Researcher: The target is a GIY-YIG nuclease family protein from a Candidatus Bathyarchaeota archaeon, possibly just one domain of it.

Target sequence: MKGVYVLMISVNRDIRINVGALGKINFDKGLYAYVGSGQNNLEKRIRRHLGKTKRKFWHIDYLLDSNHVRVVKFFQKDAEKPAECGIAERISLKGMPVDGFGSSDCKCKSHLFKIKDYQFFREFMQEST

Starting binder: QESEEEFLRRNVERLRQIDELNKKLNARPADVDDEESRRLRERIARIEEEAMRFMREQYGVPPGGPEDVMDEVYEYEQ

Predicted structure:
Amino acid sequence: MKGVYVLMISVNRDIRINVGALGKINFDKGLYAYVGSGQNNLEKRIRRHLGKTKRKFWHIDYLLDSNHVRVVKFFQKDAEKPAECGIAERISLKGMPVDGFGSSDCKCKSHLFKIKDYQFFREFMQEST
Amino acid sequence: QESEEEFLRRNVERLRQIDELNKKLNARPADVDDEESRRLRERIARIEEEAMRFMREQYGVPPGGPEDVMDEVYEYEQ
């Protein structure tokens, strides 16, 4: 199974955390969108994000490890990996990017954005149940 | 030529090394970006770069990118 996904992430207070080599990053209280993709097993990828694992490699692993952060919903769409950056670009028109987050091998500036709400994604992605 | 299991074991060890470095980094004062903090972040960056290089050597440029390879590493540790 393959596709792109967007995690809806709630940060319940202002926090400052170390995001690996990216350094200390401030996250204001609010709603965030994280864009990712998987070509092998999207379901396992999403399940790992939602789980209690403590190992950290990707930037998103550091954010989701915080006690003040939780995934409240996700969206997915059957698509090839290039669609990941395309969705990030669409979100950038509506949200505030966290510069350099999750974009190590992508032309996009970021894959994590602070947003107002998630209604936009209902227009073109499958909402989690 | 490295076996898939040997590759997975080495990357699990890299995850452990990163975890230990993060513990040291998180033990430092929140608003201090001193030389030790920079050294710890540089070491994490080097381990990340090494893992990415070895993934490319083992698998080339996978269609799903390195994230799909790291999913296997996470699963192997479980």

Modeller: All structures and outcomes here come from a structural model, so they are plausible predictions that no measurement has confirmed.

Researcher: What does N26Y+E67F+E75A do to the starting binder?

Modeller: The design ranks lower. In the binder's third helix, Phe67 still lies against target Trp58 but gives up the salt bridge to Lys81, and Ala75 cannot pair with target Lys44. Binder Tyr74 also loses its hydrogen bond to target Asp61. These polar losses may outweigh Tyr26's added packing on target Asn18.

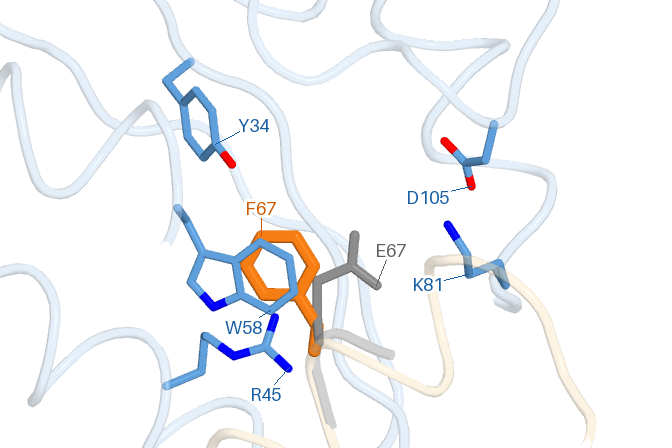
E67F near target Arg45, Trp58 and Lys81, with the old side chain gray, the new one orange and target residues blue. Only one of the repeated predictions is pictured each time, with dashes for its possible hydrogen bonds; the discussion ignores those that don't recur across predictions.

Researcher: And R16P+I18M, in the first helix?

Modeller: That ranks far lower. Binder Arg16 no longer brings a positive charge near target Arg55, but proline lacks the backbone NH a helix needs and probably distorts it. Met18 only grazes target Phe57, where Ile18 fits snugly.

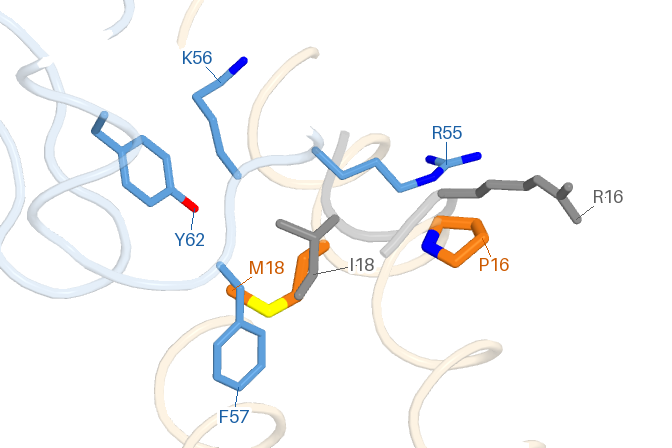
R16P and I18M beside target Arg55, Phe57 and Tyr62.

Researcher: How does N26T+A51I+E67D fare?

Modeller: It is computed to be unfavorable. Binder Thr26 drops the hydrogen bond to target Asn18. Asp67 pairs with target Arg45 in place of Lys81, but sits near the acidic Glu84 and Asp105. Ile51 meets target Phe57 as alanine does, while binder Ile18 loses that ring, perhaps through crowding.

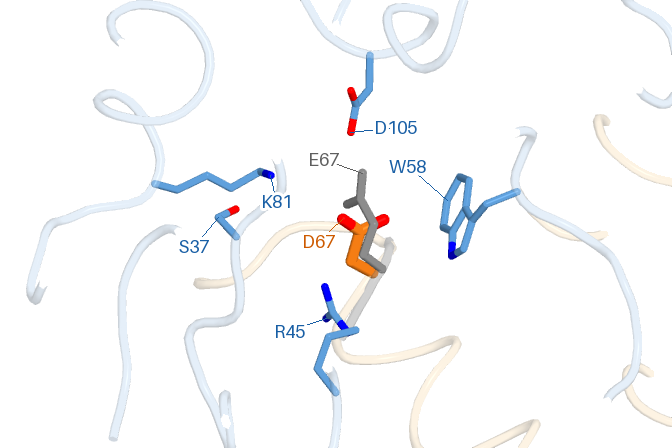
E67D among target Arg45, Trp58, Lys81 and Asp105.

Researcher: What about E48T+D71Y+E75R?

Modeller: The design ranks much lower, and the model cannot place it reliably. In the parent sequence, still the starting binder, Glu48 rests on target Phe57, while Asp71 and Glu75 pair with target Arg45 and Lys44. Removing both acids and facing a lysine with arginine probably spoils the charge match.

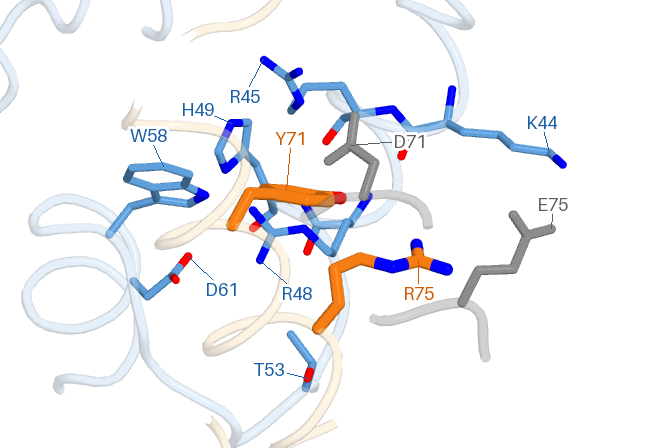
D71Y and E75R overlaid on the parent's pose, near target Lys44, Arg45 and Arg48.

Researcher: What comes of L25D+N26K+A45V?

Modeller: It is computed to be strongly unfavorable. Binder Asp25 trades leucine's packing on target Asn18 for a hydrogen bond, while Lys26 abandons its bond to that residue. Val45 gains contact with target Ala21, but binder Tyr74 loses target Arg55 and Asp61. The lost packing may matter, though the contacts hardly explain so large a drop.

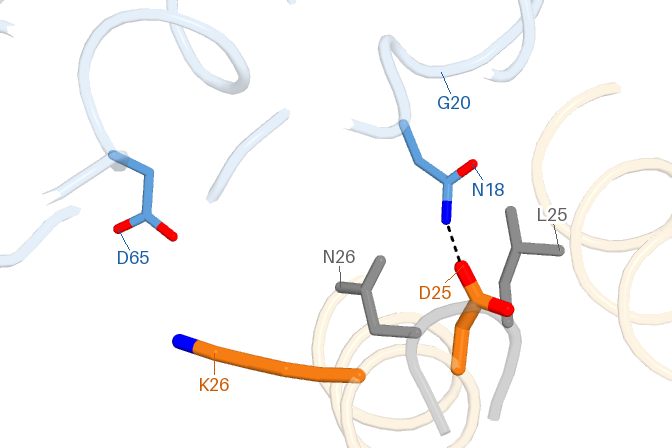
L25D and N26K with target Asn18, Gly20 and Asp65.

Researcher: And R43E+V61L+Y74R?

Modeller: This ranks far lower, with no dependable binding arrangement. Binder Arg43 and Val61 have no lasting target contacts, so suspicion falls on Tyr74. Its ring lies against target Arg48 and Arg55, and it hydrogen-bonds to Asp61. An arginine there would put positive charge between positive neighbours.

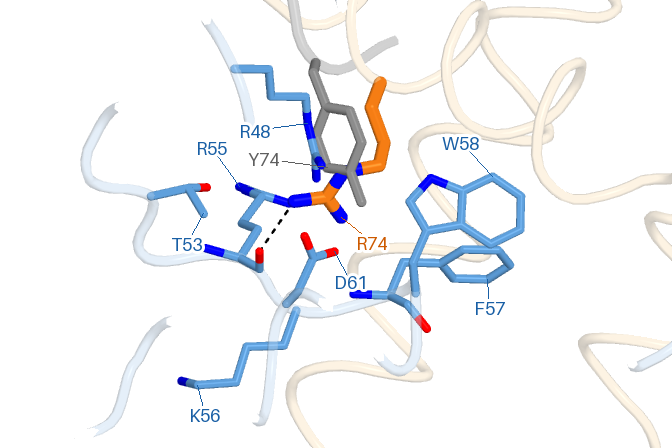
Y74R near target Arg48, Arg55 and Asp61.

Researcher: What happens with P29A+E67D?

Modeller: The pair ranks lower. Binder loop position 29 only brushes target Lys24 either way. Asp67 keeps glutamate's contacts with target Trp58 and Lys81, and its likely repulsion from Asp105. Binder Pro66 slips off Trp58, and Tyr74 off target Arg55, which may account for the decline.

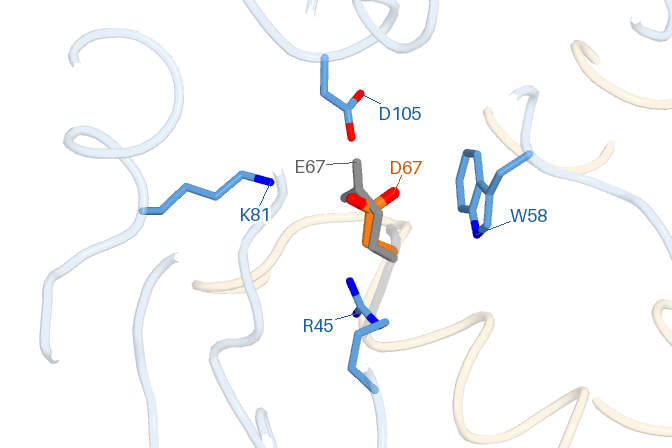
E67D with target Arg45, Trp58, Lys81 and Asp105.

Researcher: How about A30I+E77R?

Modeller: The result is computed to be highly unfavorable, and the binder's position becomes uncertain. In the parent, Ala30 makes a backbone hydrogen bond to target Lys24, and Glu77 forms a salt bridge with target Arg55. Turning that attraction into repulsion is a plausible cause, though neither swap is tested alone.

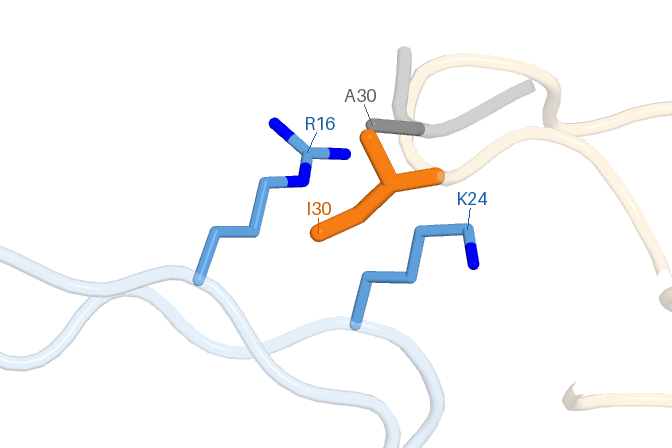
A30I beside target Arg16 and Lys24.

Researcher: What does E48Q+E67Q give?

Modeller: It ranks higher and becomes the parent sequence. Both swaps replace an acid with a neutral amide of similar size. In the binder's second helix, Gln48 stays on target Phe57 and adds a hydrogen bond to its backbone. Gln67 keeps target Trp58, giving up the Lys81 salt bridge but also the like-charge encounter with Asp105. Binder Tyr74 shifts its hydrogen bond from target Asp61 to Trp58. Neutral groups may suit these aromatic surroundings, but the credit cannot be divided.

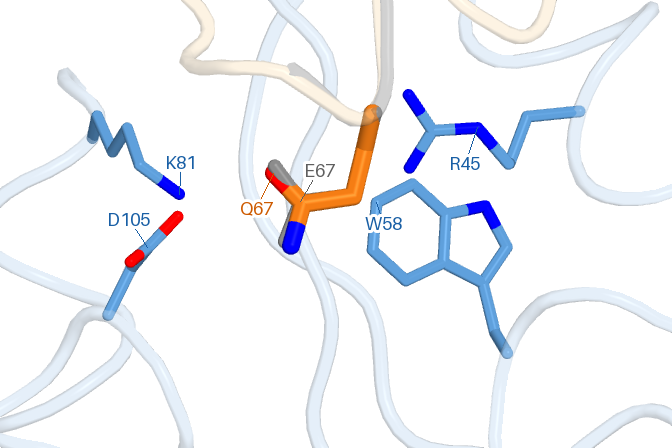
E67Q near target Trp58, Lys81 and Asp105.

Researcher: From that parent, what about I18T+I44F+Q48I?

Modeller: The design ranks far lower and has no trustworthy placement. Binder Ile18 and Gln48 both touch target Phe57 in the parent. Threonine offers that ring less hydrophobic surface, and isoleucine cannot make glutamine's side-chain hydrogen bond. Phe44 also adds bulk near target Ala21 and Tyr62. Any of these could contribute.

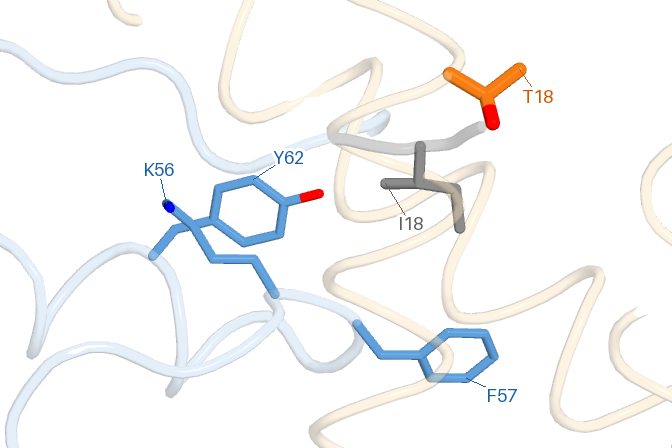
I18T overlaid on the parent's pose, with target Lys56, Phe57 and Tyr62.

Researcher: And A30N+I44L+Q67V?

Modeller: It is computed to be very unfavorable. Yet binder Asn30 hydrogen-bonds to target Lys24, Leu44 reaches target Gly20, and Val67 retains target Trp58. The contacts do not explain this outcome. Valine's poor fit in helices is one possibility.

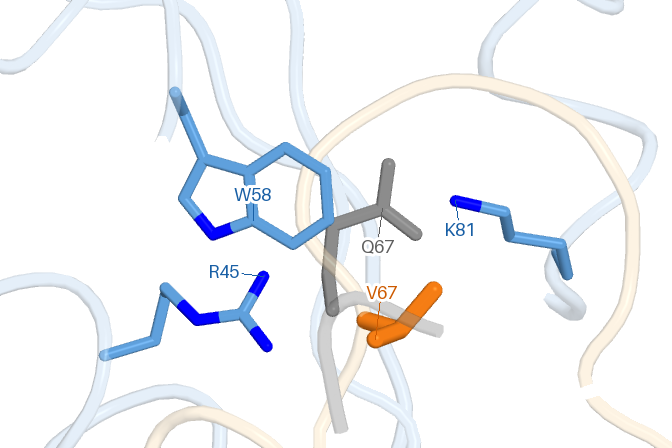
Q67V with target Arg45, Trp58 and Lys81.

Researcher: Where does D19E+A30Q+Q48M land?

Modeller: It ranks lower than the parent. Binder Glu19 preserves the salt bridge to target Arg55 but loses aspartate's close packing. Met48 covers target Phe57 without glutamine's hydrogen bond. Binder Gln30 and Val32 gain backbone bonds to target Lys24, apparently too little to compensate.

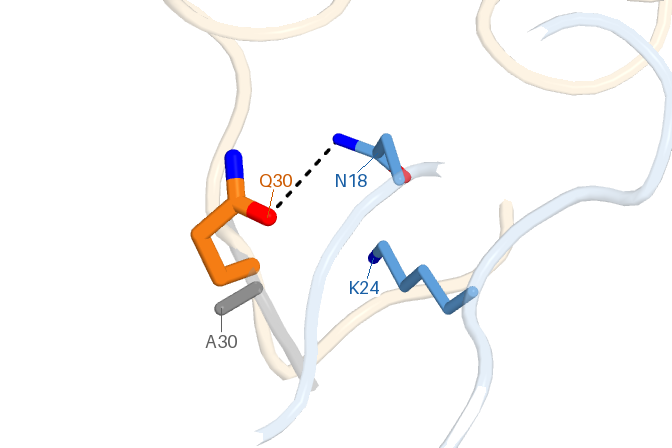
A30Q beside target Asn18 and Lys24.

Researcher: What is the effect of A30I+E75D+E77A?

Modeller: This is computed to be favorable, and all three swaps carry forward. Alanine at binder position 30 only skims the target, whereas Ile30 nestles against the strand residues Arg16, Ile17 and Lys24, with a backbone bond to Lys24. Binder Asp31 regains a salt bridge to target Arg16. Asp75 keeps the pairing with target Lys44 and adds packing. Ala77 gives up the bridge to target Arg55, which thus seems dispensable. That points to Arg77 as the trouble in A30I+E77R, although the backgrounds differ.

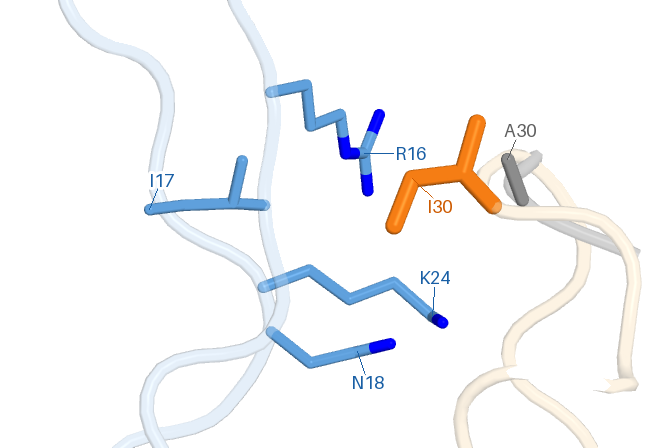
A30I against target Arg16, Ile17, Asn18 and Lys24.

Researcher: How does L15V+M52D+E72V compare with that parent?

Modeller: It ranks much lower, with no convincing docked structure. In the parent, binder Leu15 touches target Arg55 and Phe57, and Met52 covers Phe57 and Trp58. Shortening the leucine and pressing a charge against those rings probably undermines the hydrophobic centre. Binder Glu72 only grazes target Asn40.

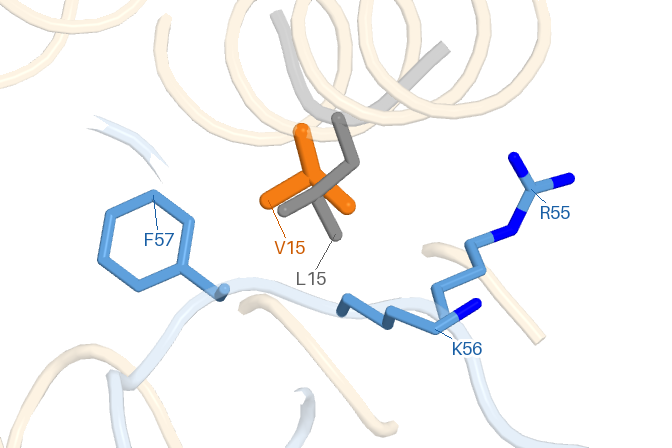
L15V near target Arg55, Lys56 and Phe57.

Researcher: And L15F+I30L+M52F?

Modeller: That is computed to be unfavorable. Binder Phe15 and Phe52 keep the same partners, so larger rings add no new ones. Leu30 still packs against target Lys24 but no longer against Arg16 or Ile17, and its backbone bond moves to Arg16. Binder Asp31 loses its salt bridge there. Isoleucine's branching may fit this surface better.

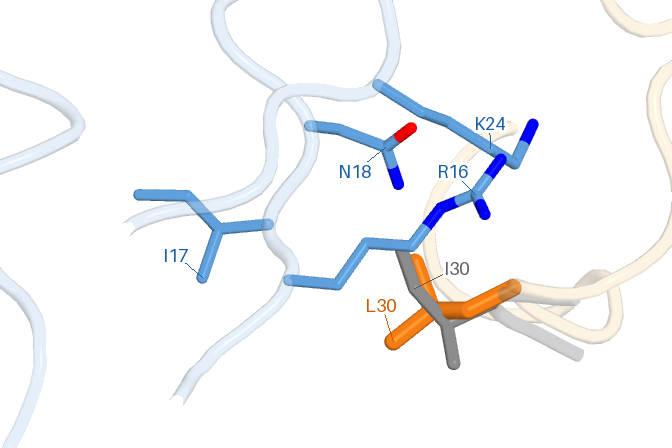
I30L with target Arg16, Ile17, Asn18 and Lys24.

Researcher: What about N11Q+S37T+E49A?

Modeller: The design ranks higher, and the swaps are kept. Binder Gln11 and Ala49 make no stable target contact, and Thr37 just brushes target Lys24. Elsewhere, binder Met55 gains target Phe57 and Ala77 settles against target Arg55, while Gln48 loses its hydrogen bond and Tyr74 some packing. The contacts give no clear explanation. Glutamine and alanine both suit helices, so the benefit may be indirect.

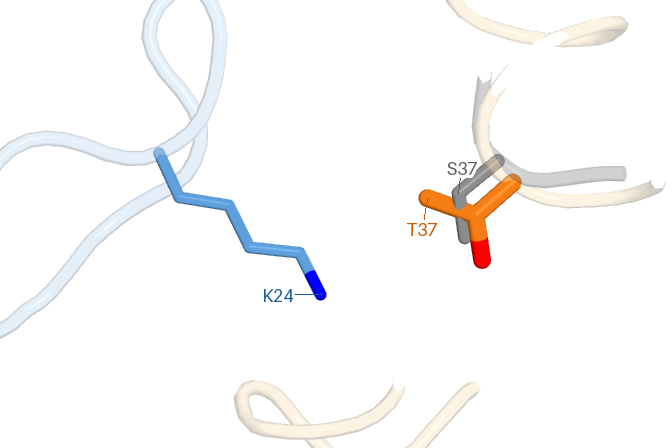
S37T near target Lys24.

Researcher: Which design is best overall?

Modeller: That last one, combining E48Q+E67Q, A30I+E75D+E77A and N11Q+S37T+E49A. It ranks far higher than the start, and its interface is predicted with confidence.

Final binder: QESEEEFLRRQVERLRQIDELNKKLNARPIDVDDEETRRLRERIARIQAEAMRFMREQYGVPPGGPQDVMDEVYDYAQ

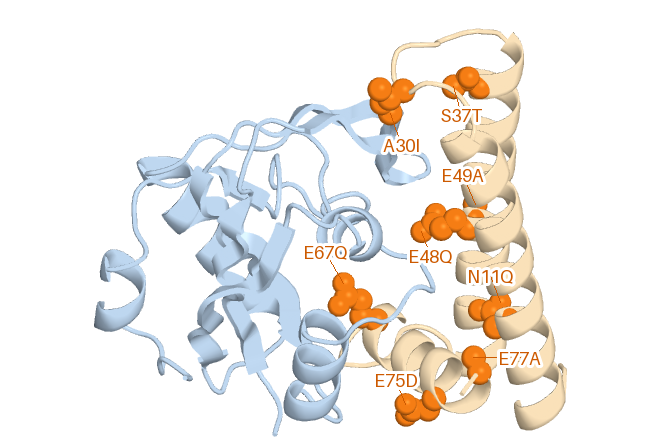
The final complex, with the target pale blue, the binder pale orange and side chains that differ from the start as orange spheres.

Researcher: So what does this target want from a binder?

Modeller: The predictions favor a hydrophobic cover for target Phe57 and Trp58, supplied by binder Leu15, Ile18, Ala51, Met52, Met55, Pro66 and Met70, with neutral glutamines at 48 and 67. They favor acids at binder positions 68 and 71 for target Arg45, and at 75 for target Lys44, with Tyr74 resting on target Arg48 and bonding to Asp61.

Along the target's strands, they favor binder Ile30 against Arg16, Ile17 and Lys24, binder Asp31 paired with Arg16, and binder Leu25 and Asn26 at Asn18. Binder Asn22 adds a hydrogen bond to target Tyr62.

They disfavor arginine at binder positions 74, 75 and 77, proline within the first helix, and smaller or charged replacements in the hydrophobic cover. Every swap comes in a group, so these single-position preferences remain inferences.